# Mutating an antibody Fv against a cyanobacterial HMA domain

The target is an HMA domain-containing protein from an unclassified member of the Cyanobacteriota.

Target sequence: MQTSQLPVSGMRCSGCESRLSQVLTQLEGVFRVEADHQSGQVRIVFDETRASPATIRTAIAQAGYEVAA

Starting Fv, numbered sequentially along each chain: VH: QVQLVESGGGLVQPGGSLRLSCAASGFTISTYIMSWVRQAPGKGLEWVSAIRQYSDRTYYADSVKGRFTISRDNSKNTLYLQMNSLRAEDTAVYYCAREGKGWELWGSLDVWGQGTLVTVSS VL: QSALTQPASVSGSPGQSITISCTGTSSDSRLEDFVSWYQQHPGKAPKLMIYGASERASGVSNRFSGSKSGNTASLTISGLQAGDEADYYCSSEGGNPLILVFGTGTKVEIK

All structures here are predictions, and every effect comes from comparing modelled interfaces, not from measurement.

## Heavy-chain tyrosine 54 to glutamate, light-chain leucine 98 to phenylalanine

Mutating heavy-chain tyrosine 54 to glutamate in CDR-H2 and light-chain leucine 98 to phenylalanine in CDR-L3 is computed to be unfavorable. Neither this design nor the starting Fv docks reliably, so contacts cannot explain the difference. The starting Fv remains the parent.

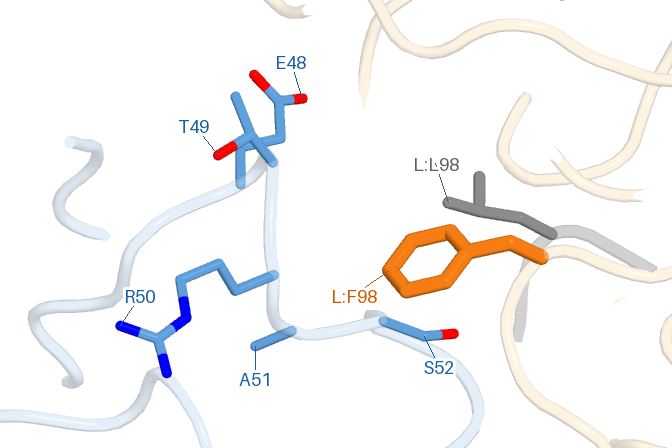
Light-chain leucine 98 to phenylalanine, with the old binder laid onto the new pose, showing the old side chain in gray, the new in orange and target residues Glu48 to Ser52 in blue. These views use one predicted model apiece and draw its polar contacts as dashes; the text goes by what most predictions agree on, which may be fewer bonds.

## Heavy-chain arginine 52 to glutamine and glutamate 99 to aspartate

With heavy-chain arginine 52 changed to glutamine and glutamate 99 to aspartate, the modelled interaction gets stronger, and a defined pose emerges. Gln52 in CDR-H2 rests against target Thr25 and hydrogen-bonds to the backbone of Val30 and Phe31. Asp99 in CDR-H3 forms a salt bridge with target Arg32.

A neutral amide suits exposed backbone, and removing a positive charge may ease the approach to Arg32, though the mutations' shares cannot be separated. This design becomes the parent.

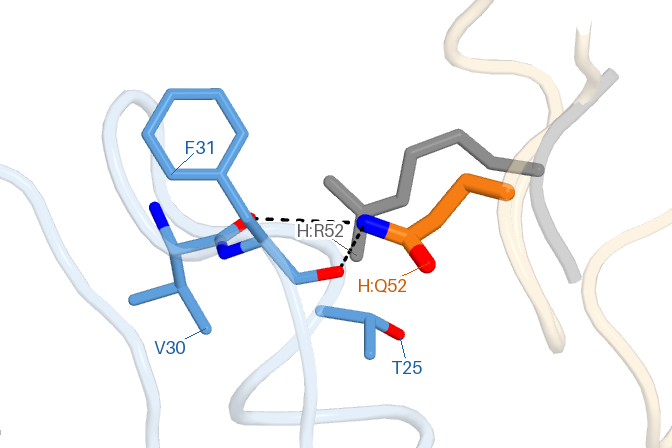
Heavy-chain arginine 52 to glutamine, with target Thr25, Val30 and Phe31.

## Heavy-chain serine 55 to tyrosine, light-chain proline 97 to leucine

Heavy-chain serine 55 to tyrosine, paired with light-chain proline 97 to leucine, leaves predicted binding about the same. Ser55 touches Gln26 on the target's helix, while the larger tyrosine also reaches Thr25 and hydrogen-bonds to the Gln22 backbone.

Leu97, however, keeps no lasting hold where proline meets target Met1, Phe31 and Val45 and makes a backbone hydrogen bond to Arg32. Heavy-chain Gln53 also loses its links to target Thr25 and Val33. Gains and losses may cancel, and the parent is kept.

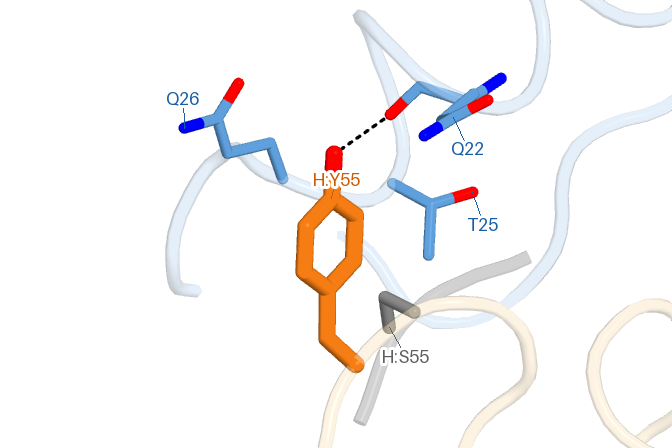
Heavy-chain serine 55 to tyrosine, with target Gln22, Thr25 and Gln26.

## Heavy-chain aspartate 99 to glutamate, light-chain leucine 98 to glutamine

Returning heavy-chain aspartate 99 to glutamate while changing light-chain leucine 98 to glutamine is predicted to diminish binding sharply. The pose becomes uncertain. In the parent, Asp99 pairs with target Arg32 and Leu98 lies against target Phe31. A longer acid could misplace the charge, and a polar amide is a poorer partner for a phenyl ring. Neither mutation is retained.

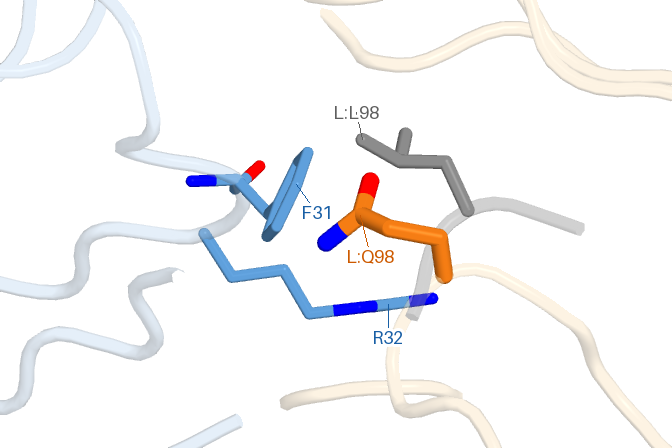
Light-chain leucine 98 to glutamine, with target Phe31 and Arg32.

## Heavy-chain tryptophan 106 to tyrosine

The modelled interaction gets weaker when heavy-chain tryptophan 106 becomes tyrosine. In CDR-H3, the indole spans Arg32, Glu34, Arg43 and Val45 on the target's strands. Tyrosine keeps only Arg32 and Val45, and heavy-chain Trp103 loses its backbone hydrogen bond to target Glu34. A single ring seems too small to cover this surface, and tryptophan stays.

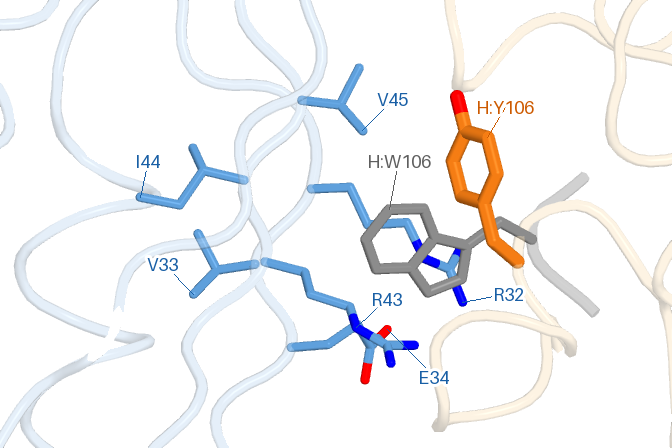
Heavy-chain tryptophan 106 to tyrosine, with target Arg32 to Glu34 and Arg43 to Val45.

## Heavy-chain isoleucine 33 to glutamate

Heavy-chain isoleucine 33 to glutamate, in CDR-H1, is computed to be unfavorable. Isoleucine leans on target Arg32, and although an acid might seem a natural partner there, the Fv no longer docks convincingly. Arg32 already pairs with heavy-chain Asp99 and may be better served by a nonpolar neighbor along its stem. The parent stands.

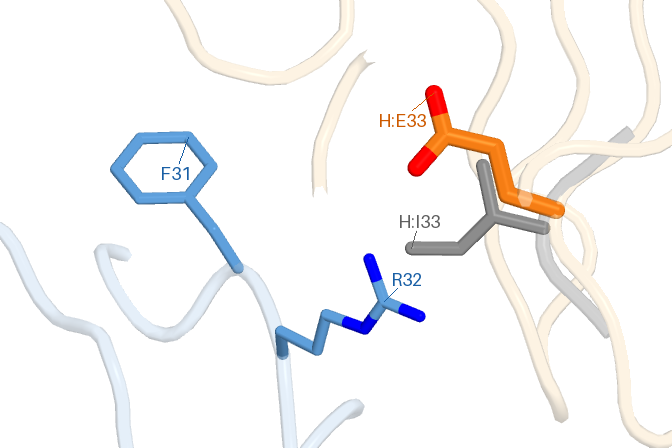
Heavy-chain isoleucine 33 to glutamate, with target Phe31 and Arg32.

## Heavy-chain tyrosine 54 to leucine and tyrosine 59 to lysine

Changing heavy-chain tyrosine 54 to leucine and tyrosine 59 to lysine is predicted to diminish binding. In the parent, Tyr54 lies along target Ser18, Ser21 and Gln22, and Tyr59 meets target Phe31. Without these CDR-H2 rings no dependable pose is found. Either loss of flat contact surface could be responsible, and both tyrosines stay.

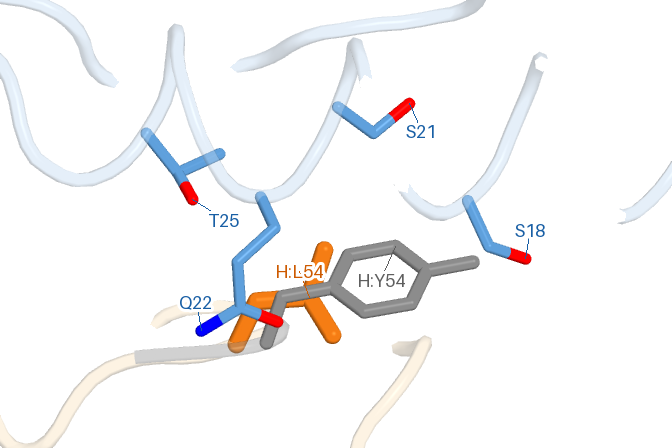
Heavy-chain tyrosine 54 to leucine, with target Ser18, Ser21, Gln22 and Thr25.

## Heavy-chain tyrosine 54 to threonine

On its own, heavy-chain tyrosine 54 to threonine makes the modelled interaction weaker. The pose is again unresolved. Threonine retains a hydroxyl but is probably too short to cover target Ser18, Ser21 and Gln22, suggesting that the broad ring is what matters. The parent is unchanged.

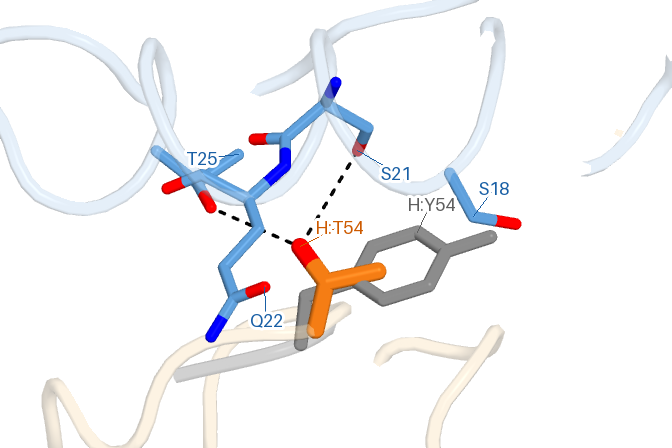
Heavy-chain tyrosine 54 to threonine, with target Ser18, Ser21, Gln22 and Thr25.

## Heavy-chain aspartate 99 to glutamate and tryptophan 106 to tyrosine

Together, heavy-chain aspartate 99 to glutamate and tryptophan 106 to tyrosine are computed to be highly unfavorable. Both parental residues engage target Arg32. Tyr106 alone costs less and preserves a pose, whereas adding Glu99 leaves the docking in doubt. The salt bridge therefore seems to depend on the length of the acid as well as its charge. The design is set aside.

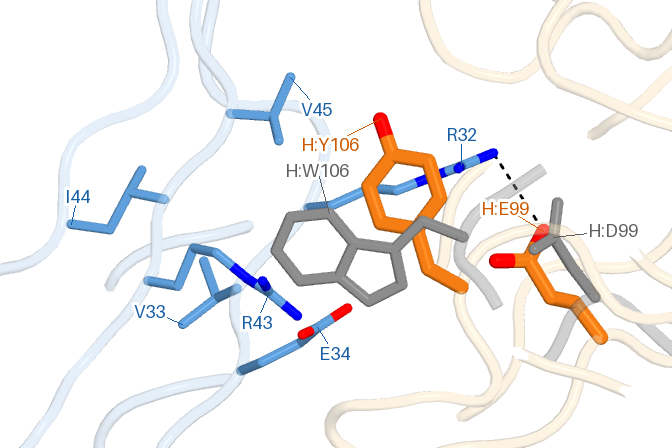
Heavy-chain tryptophan 106 to tyrosine and aspartate 99 to glutamate, with target Arg32 to Glu34 and Arg43 to Val45.

## Heavy-chain isoleucine 33 to methionine and glycine 102 to proline

The modelled interaction gets weaker with heavy-chain isoleucine 33 to methionine and glycine 102 to proline. The complex has no settled arrangement. Methionine is more flexible than the isoleucine beside target Arg32. Proline restricts CDR-H3 and lacks a backbone NH, which could disrupt the hydrogen bond Gly102 makes to target Glu34. The cause is not isolated, and neither mutation is kept.

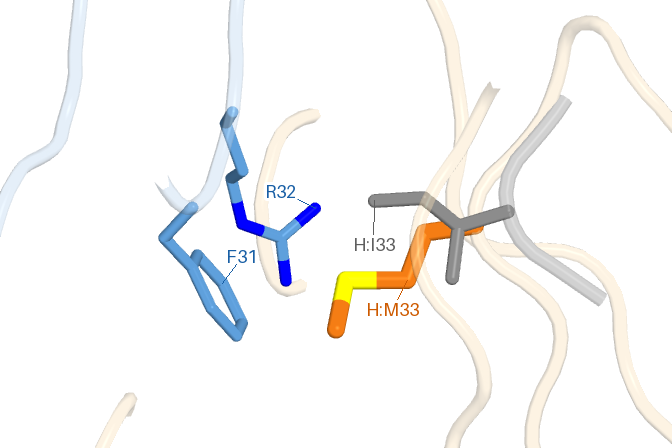
Heavy-chain isoleucine 33 to methionine, with target Phe31 and Arg32.

## Heavy-chain serine 55 to valine

Heavy-chain serine 55 to valine is predicted to boost binding. Valine keeps the contact with target Gln26, and its methyl groups may fit better against that residue's hydrocarbon portion. The contacts explain little, however, since heavy-chain Gln52 loses its hydrogen bond to target Val30, and heavy-chain Gln53 loses those to Thr25 and Val33. This design is the new parent.

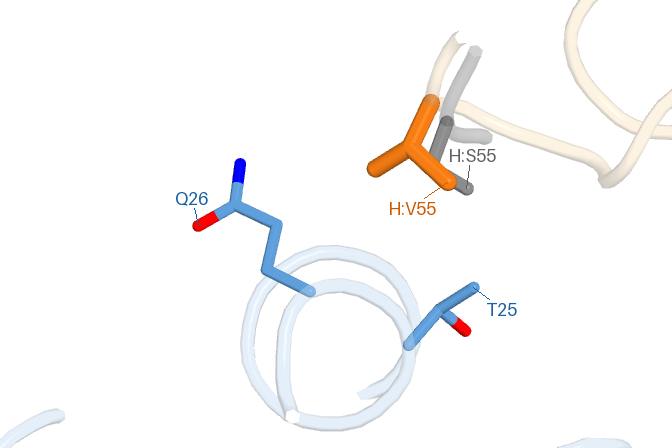
Heavy-chain serine 55 to valine, with target Thr25 and Gln26.

## Heavy-chain glutamine 53 to histidine, light-chain proline 97 to phenylalanine

Combining heavy-chain glutamine 53 to histidine with light-chain proline 97 to phenylalanine makes the modelled interaction much weaker. Gln53 only grazes target Thr25 and Val33, while histidine presses against them and Arg32. Phe97 keeps target Met1 but trades Phe31 for Val45.

Heavy-chain Gln52 regains its bond to target Val30, and heavy-chain Trp106 loses contact with Val33. The rings may displace their neighbors, but these shifts hardly account for so large a drop. The parent is retained.

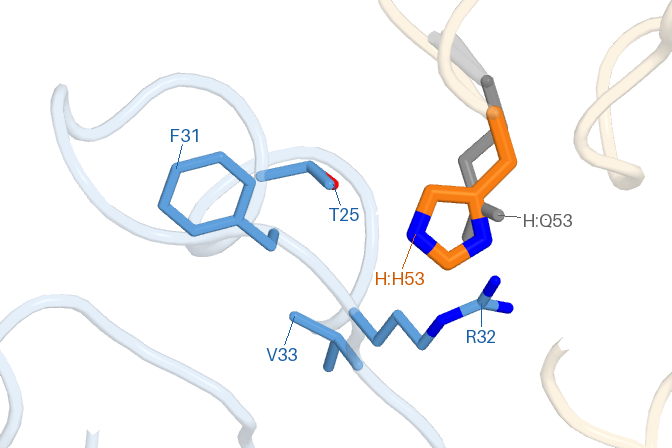
Heavy-chain glutamine 53 to histidine, with target Thr25, Phe31, Arg32 and Val33.

## Heavy-chain glycine 102 to arginine, light-chain leucine 98 to valine

Heavy-chain glycine 102 to arginine, together with light-chain leucine 98 to valine, is predicted to boost binding greatly. The local contacts scarcely change: Arg102 only brushes target Glu34, as glycine does in this parent, and Val98 still meets target Phe31.

Light-chain Pro97 gains target Val45, but light-chain Glu93 loses a salt bridge to Arg32, and heavy-chain Glu104 moves near the like-charged Glu34. Arginine might offset that repulsion, and the smaller valine might let CDR-L3 settle closer, though neither idea is established. Both mutations pass into the new parent.

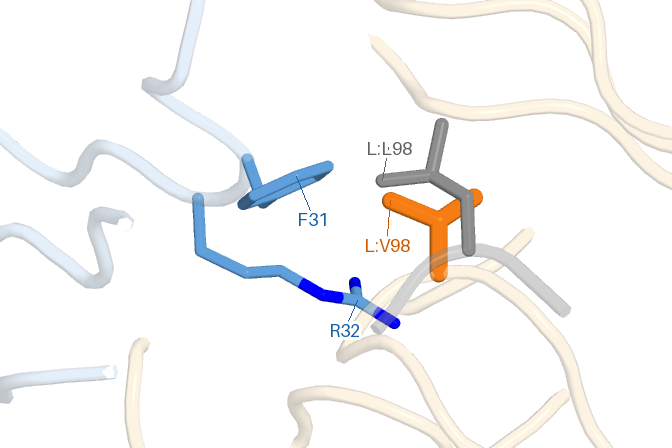
Light-chain leucine 98 to valine, with target Phe31 and Arg32.

## Heavy-chain tyrosine 54 to tryptophan

Predicted binding is essentially unchanged by heavy-chain tyrosine 54 to tryptophan. The indole still covers target Ser18 and Gln22 and now hydrogen-bonds to Ser21, while heavy-chain Gln53 settles against target Thr25. This stretch of helix appears to accept either large aromatic. The parent keeps tyrosine.

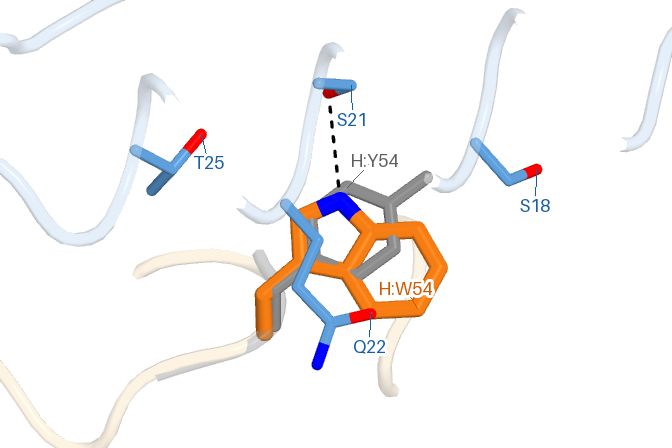
Heavy-chain tyrosine 54 to tryptophan, with target Ser18, Ser21, Gln22 and Thr25.

## Heavy-chain isoleucine 33 to glutamate and glutamine 53 to phenylalanine

Mutating heavy-chain isoleucine 33 to glutamate and glutamine 53 to phenylalanine is computed to be strongly unfavorable. This time Glu33 does form a salt bridge with target Arg32, and Phe53 sits against target Thr25.

Heavy-chain Trp106, however, loses target Val33, Glu34 and Arg43. New contacts from heavy-chain Trp103 to target Thr3 and Ile44, and from heavy-chain Gln52 to Val30, apparently cannot make up for that. The parent stays.

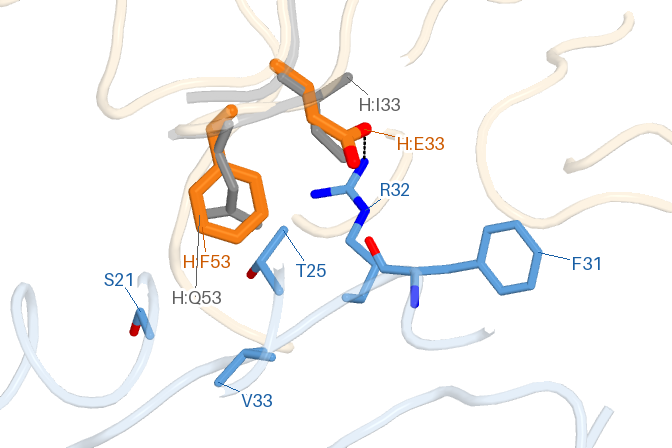
Heavy-chain glutamine 53 to phenylalanine and isoleucine 33 to glutamate, with target Ser21, Thr25, Phe31, Arg32 and Val33.

## Heavy-chain lysine 101 to asparagine and tryptophan 106 to leucine

With heavy-chain lysine 101 to asparagine and tryptophan 106 to leucine, the modelled interaction gets far weaker. Asn101, like lysine, only skims target Val33 and Glu34. Leu106 retains just Arg32 from tryptophan's wide footprint, although heavy-chain Trp103 picks up target Thr3 and Val45. The missing indole is the likelier cause, given the result with Tyr106, but the lost positive charge near Glu34 may contribute. Neither mutation is carried forward.

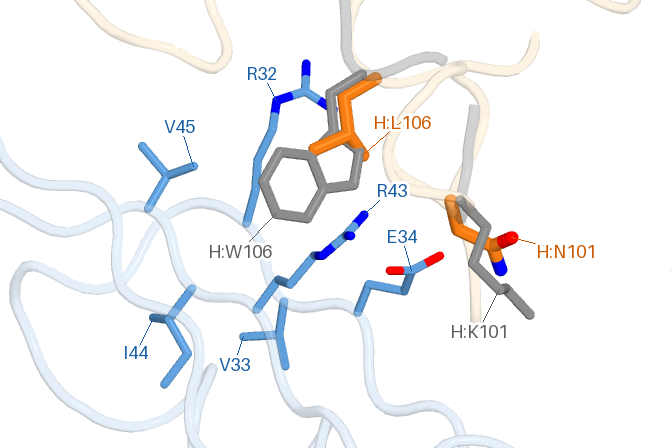
Heavy-chain tryptophan 106 to leucine and lysine 101 to asparagine, with target Arg32 to Glu34 and Arg43 to Val45.

## Heavy-chain isoleucine 33 to tyrosine and tyrosine 54 to tryptophan

Heavy-chain isoleucine 33 to tyrosine, with tyrosine 54 to tryptophan, is predicted to diminish binding severely. Tyr33 keeps target Arg32 and adds contact with Phe31, including a hydrogen bond to its backbone. Trp54 extends along the helix to target Thr25.

Heavy-chain Gln53 gains Thr25 and Gln52 bonds to target Val30, but Gln52 and Val55 both lose Thr25, and light-chain Asn96 leaves Phe31. Since Trp54 alone is neutral, the bulk of Tyr33 probably unsettles the surrounding loops. The parent is kept.

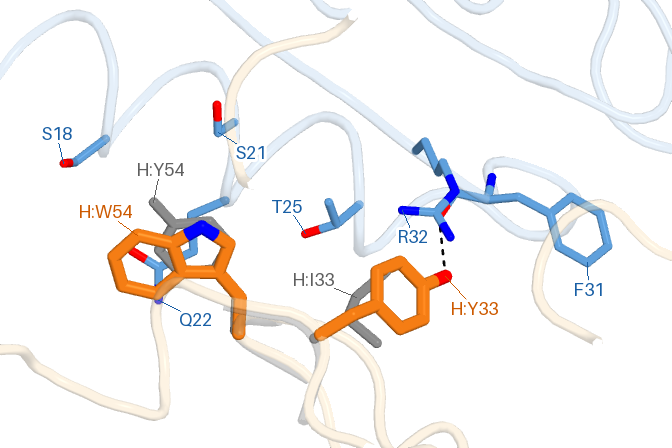
Heavy-chain tyrosine 54 to tryptophan and isoleucine 33 to tyrosine, with target Ser18, Ser21, Gln22, Thr25, Phe31 and Arg32.

## The resulting Fv

The best design carries heavy-chain Gln52, Val55, Asp99 and Arg102 and light-chain Val98. Its interface is confidently modelled, and its predicted binding is far stronger than that of the starting Fv.

Final sequence: VH: QVQLVESGGGLVQPGGSLRLSCAASGFTISTYIMSWVRQAPGKGLEWVSAIQQYVDRTYYADSVKGRFTISRDNSKNTLYLQMNSLRAEDTAVYYCARDGKRWELWGSLDVWGQGTLVTVSS VL: QSALTQPASVSGSPGQSITISCTGTSSDSRLEDFVSWYQQHPGKAPKLMIYGASERASGVSNRFSGSKSGNTASLTISGLQAGDEADYYCSSEGGNPVILVFGTGTKVEIK

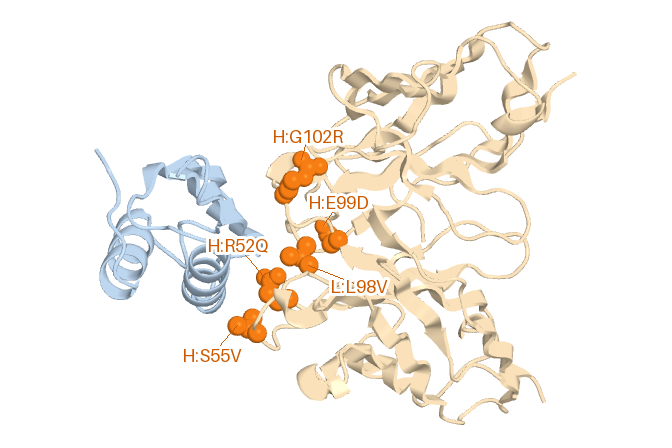
The whole final complex, with the target in pale blue, the binder in pale orange and side chains that differ from the start as orange spheres.

## What this target wants from a binder

On the target's strands, the predictions favor a short acid at heavy-chain 99 to pair with Arg32, flanked by a compact, nonpolar isoleucine at heavy-chain 33. Heavy-chain Trp106 supplies the broad ring that covers target Arg32, Val33, Glu34, Arg43 and Val45, while heavy-chain Trp103 adds contact with Arg43 and a backbone bond to Glu34. Target Phe31 is surrounded by heavy-chain Tyr59 and light-chain Asn96, Pro97 and Val98. The pairing of that valine with heavy-chain Arg102 is strongly favored, for reasons that remain unclear.

Along the target's helix, the models prefer a large aromatic at heavy-chain 54 and valine over serine at 55. Heavy-chain Gln52 and Arg57 offer hydrogen bonds to the backbone of target Phe31 and Thr25, respectively.

The predictions argue against lengthening the acid at heavy-chain 99, shrinking the rings at 54 or 106, or placing charge or bulk at 33. Rings at heavy-chain 53 also accompany large predicted losses, though only in paired mutations. An added salt bridge or hydrogen bond is not computed to pay off when the established contacts around Phe31 and Arg32 give way.